# A three-helix minibinder against an Anaerococcus YbaK/EbsC protein

Target, a YbaK/EbsC family protein from Anaerococcus: MGKIKTNAMRILENNNIDYDEIEYDLGGEFKSAVDAGKKSHVNLDIMYKTIATISKDNDIIIYLLRSYDTIDMKKAAKVAKVKSISILPTKNLKSKVGYQRGETTPLAMKKDYPVIIDDSAKELDKMIVSGGKCGVSLKLKPEDLAKVVNAKFENIRQ

Starting minibinder, 77 residues: NEDEDEDEEDEYFDKLRSKLLSMLAKLLKKYEKTKDESEEGQKIKRQLKNLAGIFLQMGLGDDPETKAIVKKVIKMN

Here is the predicted structure of the unmutated complex.
Amino acid sequence: MGKIKTNAMRILENNNIDYDEIEYDLGGEFKSAVDAGKKSHVNLDIMYKTIATISKDNDIIIYLLRSYDTIDMKKAAKVAKVKSISILPTKNLKSKVGYQRGETTPLAMKKDYPVIIDDSAKELDKMIVSGGKCGVSLKLKPEDLAKVVNAKFENIRQ
Amino acid sequence: NEDEDEDEEDEYFDKLRSKLLSMLAKLLKKYEKTKDESEEGQKIKRQLKNLAGIFLQMGLGDDPETKAIVKKVIKMN
Repeated sequence: MGKIKTNAMRILENNNIDYDEIEYDLGGEFKSAVDAGKKSHVNLDIMYKTIATISKDNDIIIYLLRSYDTIDMKKAAKVAKVKSISILPTKNLKSKVGYQRGETTPLAMKKDYPVIIDDSAKELDKMIVSGGKCGVSLKLKPEDLAKVVNAKFENIRQ
Repeated sequence: NEDEDEDEEDEYFDKLRSKLLSMLAKLLKKYEKTKDESEEGQKIKRQLKNLAGIFLQMGLGDDPETKAIVKKVIKMN
């Protein structure tokens, strides 16, 4: 009947936030991408990755930046007001954050961890983040995302 | 000797990444031999952008080799 909604989508809808769903066909050895049928609406410059980190004191901090950018670990630690951070190991991601590799999003995390969005997103009309399920992404206004997850914008990129 | 069962998921993901990287590299070579304005060149460019999008959506874009390929695709605008 209707399509299945992720918890990330439910959070946005409950907050009356407009978003577009983008589905990627991961089946058939990427046949949708190879077929190159109708026009692709892929915009690589607005795709953002979600990186879970852990501080020396075991605080988890979530960072978003362009998927092709590199996080600056010193800047990221400074803006989070911790001495140092490291990438949360993949084996701990599900248990600590509630998402697997390829699904990580700041929406509907297991706990309300601090979220910092790279300031590259501030001037964008829309950004794309994971929808909480592999192959599903959400396109929405950066300020709407920041409000929902109580994030601040800071420069965290190399 | 350690947590080898969780390493099976990482190995699967690494195989998927390798397959996507191989497809991207093959298409990049083909594109470099094709005129950008041609119908074939434009089709390959769309294929490259689609695959790069899947690649990034899956969180596979964090190592230097991967970023170099994706940046080449981005420059094709």

The site combined a short target helix carrying Ala33 and Val34 with loops presenting Tyr24, Phe30, Val42, Leu44, Tyr68, Arg101 and Gly135. Binder helix 1 lay against target Phe30 and Arg101, helix 2 crossed the middle of the site, and helix 3 reached target Leu44 and Tyr68. Every structure and effect on binding described here was computed, and none was measured.

Each variant was built on the best design so far, the incumbent, and compared with it. Mutations always refer to the binder. They came in groups, so explanations involving any one of them are inferences.

## Helix 2 beside target Val42

The first variant changed Glu9 to Gln and Gly53 to Ala. Glu9 had grazed target Gln100, and Gly53 had hovered near target Tyr24, Val42, Leu44 and Met47. The pair was predicted to tighten binding, and the variant became the incumbent. Gln9 hydrogen-bonded to target Gln100, and Ala53 packed on target Val42. Alanine adds a methyl group and suits a helix better than glycine, though either mutation could have helped.

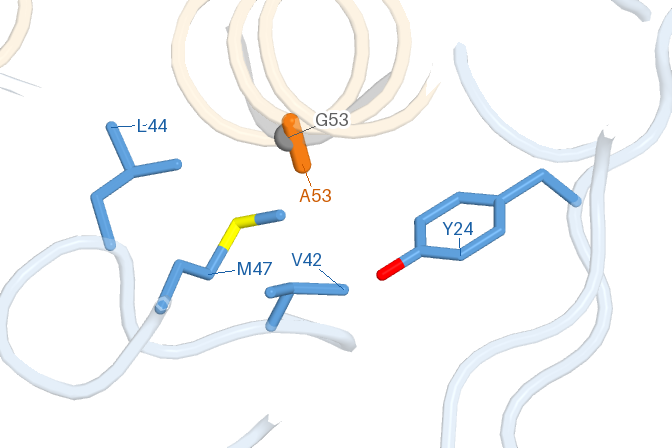
Gly53 to Ala beside target Tyr24, Val42, Leu44 and Met47, with the old side chain gray, the new one orange and target residues blue. Throughout, dashed lines are the polar contacts of just the one model drawn; the discussion ignores those that don't recur across predictions.

The next changed Leu16 to Glu, Lys49 to Arg and Ala53 to Val. The old residues had rested on target Phe30, Leu44 and Val42, respectively. As a binder, this variant was modelled as far inferior to the incumbent. No reliable complex emerged, so its contacts could not be read. A charge beside an aromatic ring and a branched side chain in close quarters were both plausible liabilities.

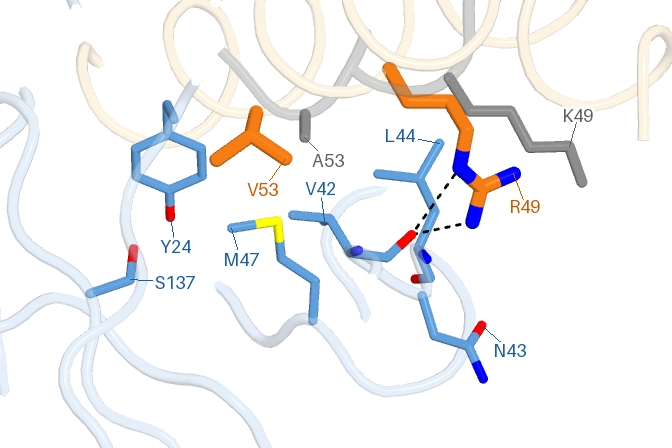
Ala53 to Val and Lys49 to Arg near target Val42, Asn43, Leu44 and Met47.

## Target Phe30 and the flanking helices

Met23 to Ile was paired with Lys67 to Gln. Met23 had packed on target Phe30, and Lys67 had hydrogen-bonded to target Thr70. The variant was expected to associate less readily than the incumbent. Both new residues made only glancing contacts, and binder Leu51 left target Phe30. Isoleucine may have lacked methionine's flexible reach.

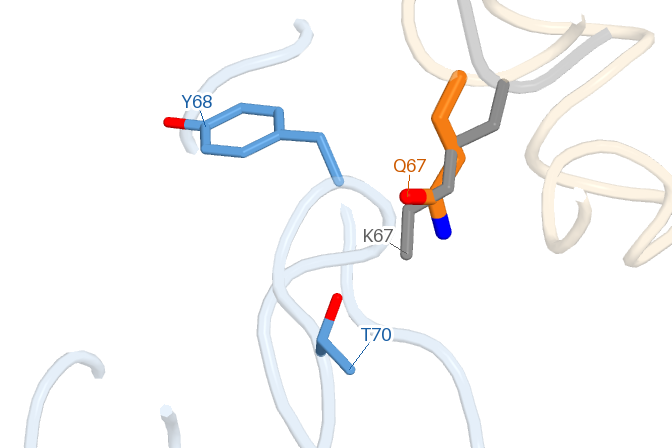
Lys67 to Gln near target Tyr68 and Thr70.

Leu51 to Ala and Val73 to Ile altered one residue packed on target Phe30 and Ala33 and another that brushed target Leu44. In the prediction, the variant performed worse. Ala51 only skimmed target Val34, Ile73 found no steady partner, and binder Gln47 lost its hydrogen bond to the target backbone. Shortening the leucine probably left the hydrophobic patch underfilled.

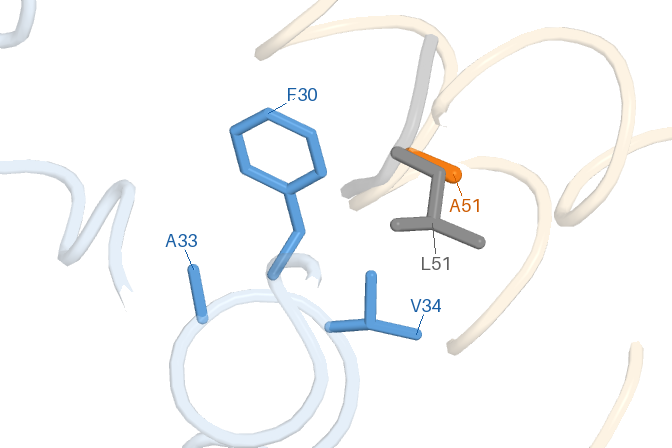
Leu51 to Ala beside target Phe30, Ala33 and Val34.

Another variant combined Asp10 to Glu, Phe13 to Leu and Lys67 to Gln. Asp10 had lacked a steady contact, Phe13 had packed on target Arg101, and Lys67 had bonded to target Thr70. These mutations were computed to favor complex formation, and all three were carried forward. Glu10 packed on target Thr90 and formed a salt bridge with target Arg101, which its extra methylene presumably brought within reach. Leu13 kept the packing on that arginine, and binder Gln9 bonded to its backbone. Gln67 made only light contacts and had also appeared in a losing variant, so helix 1 was the likelier source of the gain.

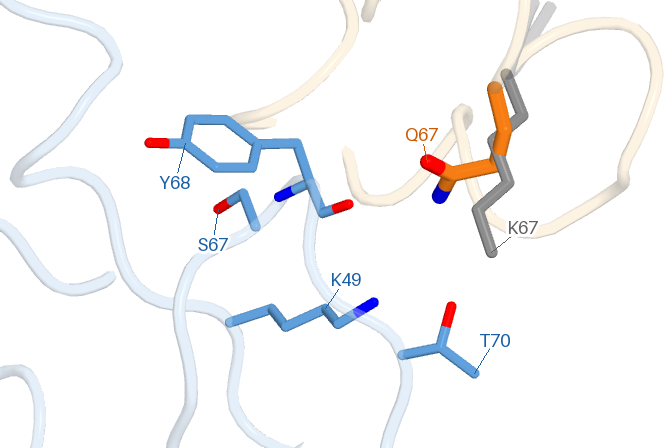
Lys67 to Gln among target Lys49, Ser67, Tyr68 and Thr70.

## Polar side chains along helix 2

Arg46 to Gln accompanied Asn50 to Leu. Arg46 had grazed target Ala36 and Ser40, while Asn50 had packed on target Ala33. The mutations severely compromised predicted affinity. The binder shifted, with Leu50 settling on target Val34, Gly37 and Val42 and Gln46 brushing target Lys38. Binder Gln47, Leu51 and Ala53 all lost contacts, suggesting that the new hydrophobic packing came at the expense of the existing fit.

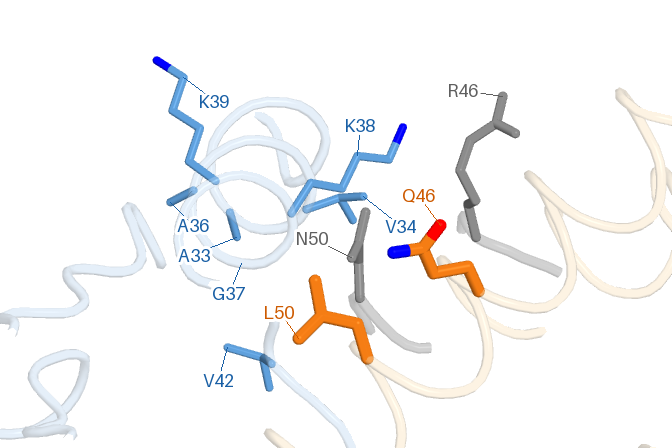
Asn50 to Leu and Arg46 to Gln along target Ala33, Val34, Gly37 and Lys38.

Asn50 to Glu, Leu56 to Met and Gln57 to Asn came next. Asn50 and Leu56 had packed on target Ala33 and Ser67. Gln57 had packed on target Tyr24 and Gly135, hydrogen-bonding to target Ser137 and the backbone of Gly135 and Val136. Binding was predicted to become much weaker. Met56 preserved its contact, but Glu50 left target Ala33. Asn57 kept the serine bond and lost those to the backbone, probably because it was one methylene too short.

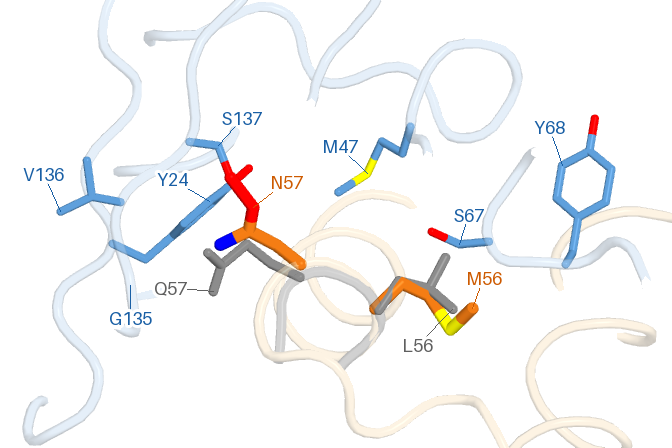
Gln57 to Asn and Leu56 to Met near target Tyr24, Ser67, Gly135, Val136 and Ser137.

The following variant changed Asp5 to Met, Lys19 to Ile and Gln47 to Asn. Asp5 had lightly touched target Lys94 and Gln100, and Lys19 had lain on target Phe30. Gln47 had packed on target Val34 and Ala36 and bonded to the Val34 backbone. The computed result was a far poorer binder. With no dependable placement on the target, the cause remained uncertain, although the shorter amide at position 47 may have fallen short of its partner.

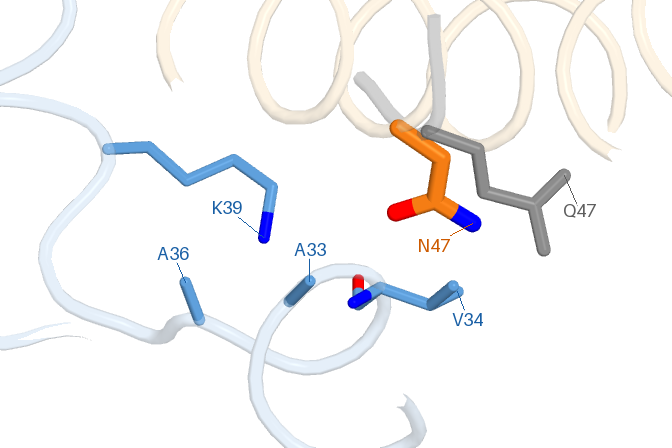
Gln47 to Asn beside target Ala33, Val34, Ala36 and Lys39.

Leu20 to Val, Ala53 to Ile and Gln67 to Met replaced residues that packed on target Phe30, packed on target Val42 and hovered near target Tyr68, respectively. Association was expected to occur less readily. Val20 kept its contact, Ile53 added target Leu44, and Met67 packed on target Tyr68. However, binder Ile54 lost target Tyr24 and binder Gln57 lost target Gly135. Bulk at position 53 may have wedged these neighbors away.

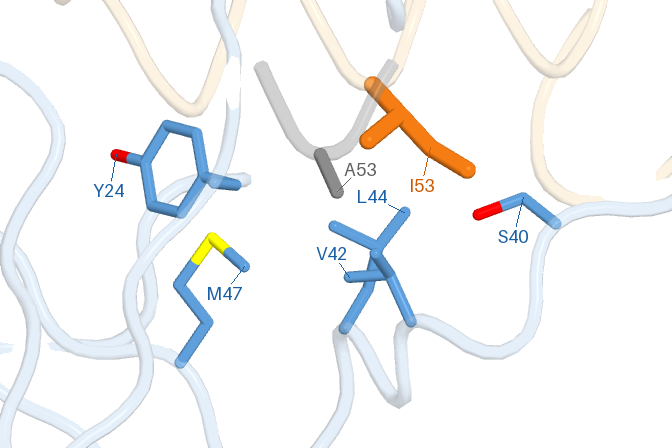
Ala53 to Ile among target Tyr24, Val42, Leu44 and Met47.

Glu2 to Gln was combined with Gln57 to Lys. Glu2 had just reached target Ser95, whereas Gln57 had bonded to target Gly135, Val136 and Ser137. The modelled variant performed far worse. Gln2 had no steady contact. Lys57 formed a salt bridge with target Glu29 and packed on target Tyr24, Val42 and Met47, but made none of the old hydrogen bonds. An amide both donates and accepts such bonds, which lysine cannot do, and the ion pair apparently did not compensate.

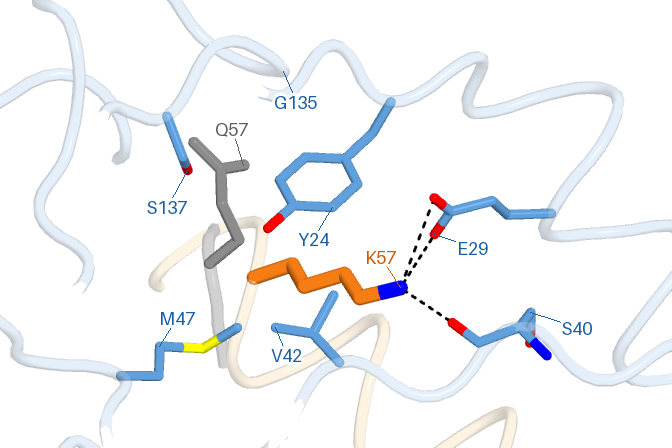
Gln57 to Lys near target Tyr24, Glu29, Gly135 and Ser137.

## Around target Ala33 and Val34

Tyr12 to Leu and Leu51 to Met altered a faint contact with target Leu26 and the packing on target Phe30 and Ala33. Together they were predicted to strongly disfavor complex formation. Leu12 made no lasting contact, Met51 moved to target Val34, and binder Gln57 and Asp62 lost polar interactions. Hydrophobicity alone seemed insufficient at position 51 without leucine's shape.

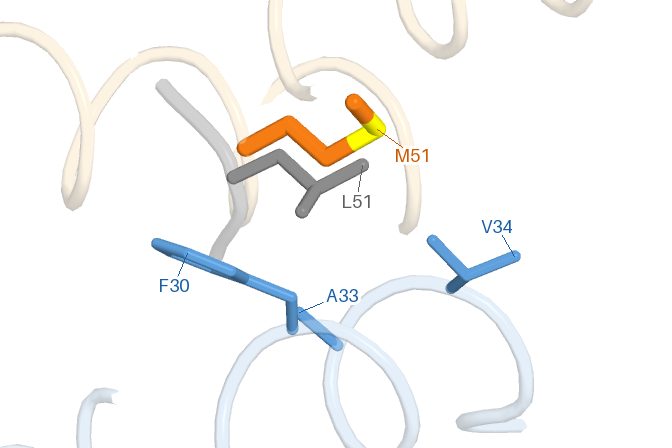
Leu51 to Met beside target Phe30, Ala33 and Val34.

Lys19 to Thr and Arg46 to Asp replaced a residue lying on target Phe30 and one skimming target Ala36 and Ser40. Computed affinity fell sharply. Asp46 packed on target Lys39, but Thr19 lost steady contact, and binder Met23 and Leu51 also left target Phe30. Lysine's long hydrocarbon stem had probably helped enclose the ring.

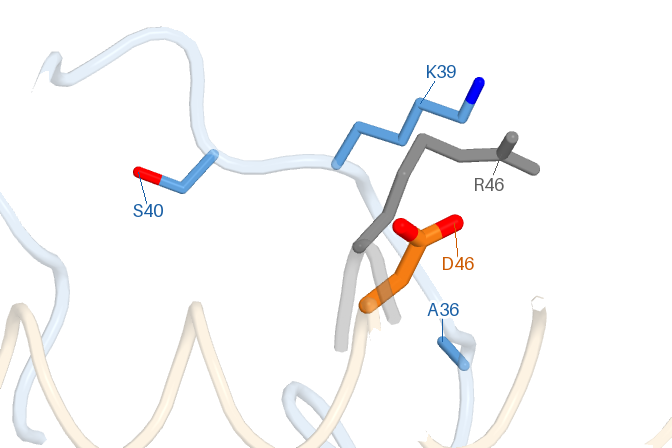
Arg46 to Asp near target Ala36, Lys39 and Ser40.

Leu16 to Met, Gln47 to Asn and Leu51 to Phe were then tried together. Both leucines had packed on target Phe30, and Gln47 had bonded to the backbone of target Val34. The prediction was for much weaker binding. Met16 stayed on the ring, but Asn47 merely brushed target Lys38, and Phe51 moved to target Val34. Binder Ile54 also lost target Phe30. Like alanine and methionine, phenylalanine failed to reproduce the packing of Leu51.

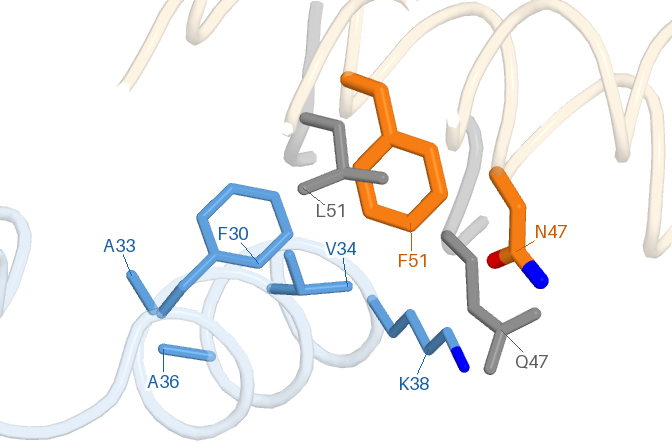
Leu51 to Phe and Gln47 to Asn near target Phe30, Ala33, Val34 and Lys38.

## The far end of helix 2 and its surroundings

Leu56 to Phe was paired with Lys71 to Arg. Leu56 had packed on target Ser67, and Lys71 had grazed target Tyr68. This binder was modelled as superior and became the incumbent. Phe56 spread across target Leu44, Met47, Ser67 and Tyr68, and binder Asn50 gained a hydrogen bond to the backbone of target Ala33. Since Arg71 only skimmed target Thr70, the ring filling a largely hydrophobic surface was the more plausible explanation.

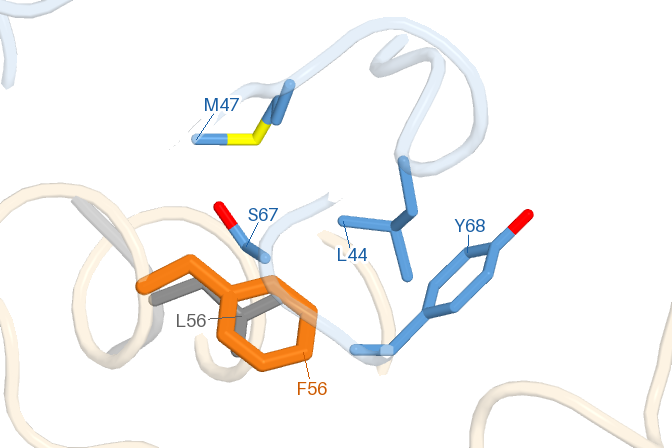
Leu56 to Phe among target Leu44, Met47, Ser67 and Tyr68.

Glu6 to Ile and Ile54 to Thr changed one residue packed on target Lys91 and another packed on target Tyr24 and Phe30. The variant was expected to associate far less readily. Ile6 had no steady partner, Thr54 only brushed target Tyr24 and Ala33, and binder Gln9 and Arg46 lost hydrogen bonds. Smaller and more polar, threonine probably could not bridge the aromatic rings.

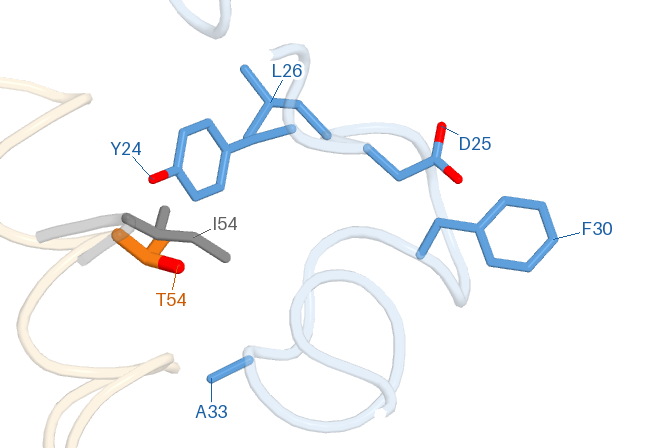
Ile54 to Thr near target Tyr24, Leu26, Phe30 and Ala33.

The next variant carried Met58 to Tyr, Gly59 to Asp and Ile74 to Val. Met58 had packed on target Leu26 and Cys134, Gly59 had grazed target Arg101, and Ile74 had packed on target Tyr68. Its predicted performance was far worse. Tyr58 added target Gly135, Asp59 bonded through its backbone to target Arg101, and Val74 added target Leu44. These gains did not explain the result, but binder Arg46 and Gln47 lost target Ala36 and Leu51 lost target Phe30, hinting at a disturbance along helix 2.

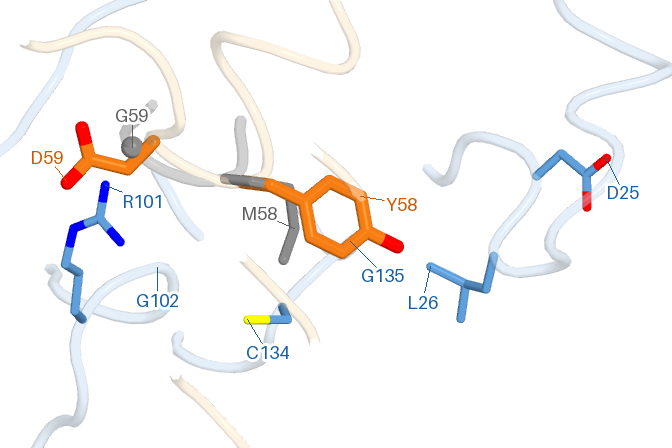
Met58 to Tyr and Gly59 to Asp near target Leu26, Arg101, Cys134 and Gly135.

Glu6 to Tyr accompanied Asn50 to Leu. Glu6 had rested on target Lys91, while Asn50 had packed on target Ala33 and bonded to its backbone. The mutations were computed to strongly disfavor the complex. Tyr6 kept its contact and added a hydrogen bond to target Thr90, but Leu50 moved to target Val34, and binder Leu51 lost target Phe30. Both leucine and glutamate had now left target Ala33, suggesting that position 50 suited a small, neutral, polar residue.

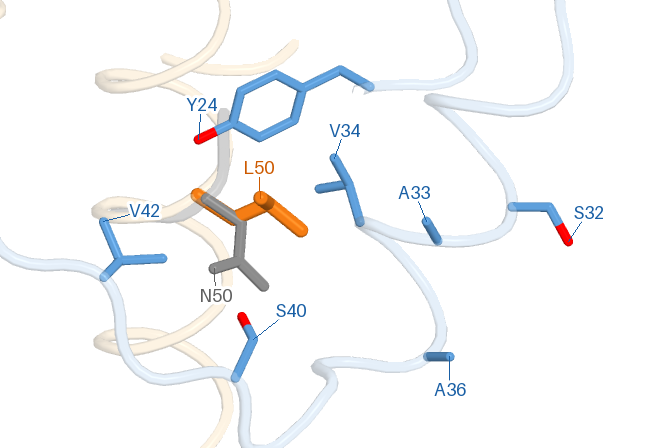
Asn50 to Leu near target Ala33, Val34, Ala36 and Val42.

## Helix 1 beside the Phe30 loop

Leu20 to Tyr and Gly59 to Asp replaced a residue packed on target Phe30 and one lightly touching target Arg101. Predicted affinity declined. Asp59 packed on the arginine and bonded to it through its own backbone. Tyr20 bonded to the backbone of target Leu26 but left target Phe30, as did binder Leu16 and Lys19. The larger side chain may have broken up the cluster around that ring.

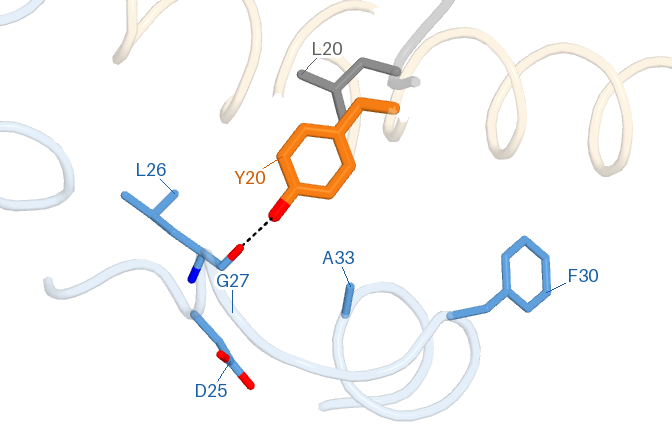
Leu20 to Tyr near target Asp25, Leu26, Gly27 and Phe30.

Leu20 to Tyr was also combined with Ile54 to Pro and Ile74 to Val. Leu20 had packed on target Phe30, Ile54 on target Tyr24 and Phe30, and Ile74 on target Tyr68. Binding was predicted to weaken. Tyr20 bonded to the backbone of target Asp25, Pro54 retained only target Tyr24, and Val74 kept its contact. Proline can distort a helix, but binder Leu16 and Lys19 again lost target Phe30, implicating the tyrosine shared with the previous variant.

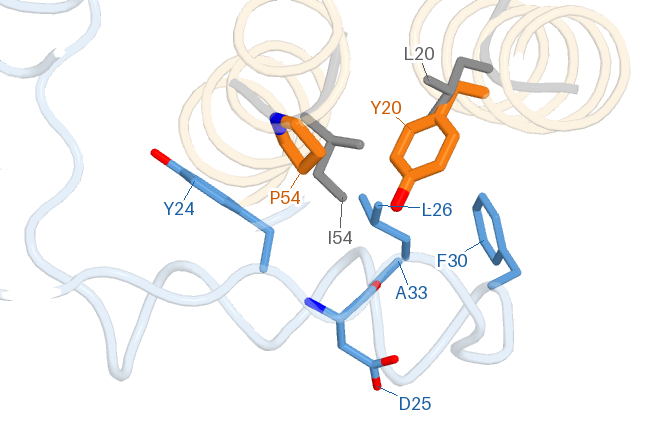
Ile54 to Pro and Leu20 to Tyr near target Tyr24, Asp25, Leu26 and Phe30.

## The interface as a whole

The best design carried Glu9 to Gln, Asp10 to Glu, Phe13 to Leu, Gly53 to Ala, Leu56 to Phe, Lys67 to Gln and Lys71 to Arg. It was predicted to bind far better than the starting design, with a confidently modelled interface.

Final sequence: NEDEDEDEQEEYLDKLRSKLLSMLAKLLKKYEKTKDESEEGQKIKRQLKNLAAIFFQMGLGDDPETQAIVRKVIKMN

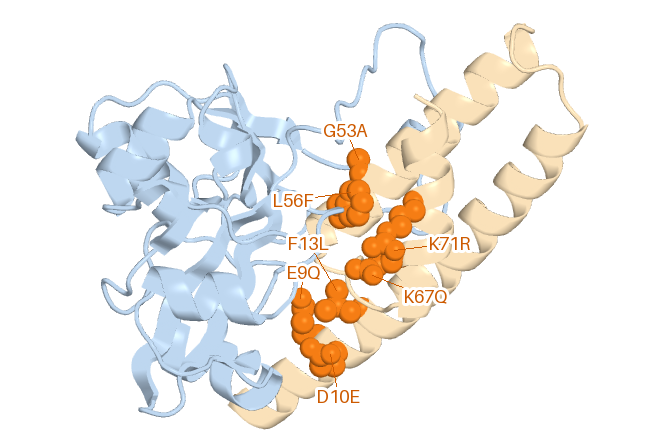
The final complex, with the target pale blue, the binder pale orange and side chains that differ from the start shown as orange spheres.

The predictions favored enclosing target Phe30 with aliphatic groups from binder Leu16, Lys19, Leu20, Met23, Leu51 and Ile54. Along helix 2, they favored amides of the appropriate length: Gln47 and Asn50 for the backbone of target Val34 and Ala33, and Gln57 for target Gly135, Val136 and Ser137. Binder position 53 suited a small alanine against target Val42, whereas position 56 had room for an aromatic ring against target Leu44, Met47 and Tyr68. At the edge, binder Gln9, Glu10 and Leu13 met target Arg101 with a hydrogen bond, a complementary charge and nonpolar packing.

Although no mutation was tested alone, the predictions argued against bulk at binder positions 20 and 53, replacing Leu51 or Ile54, and shortening or exchanging the helix 2 amides. New contacts generally failed to pay when they cost the packing around target Phe30 or the hydrogen bonds to the target backbone.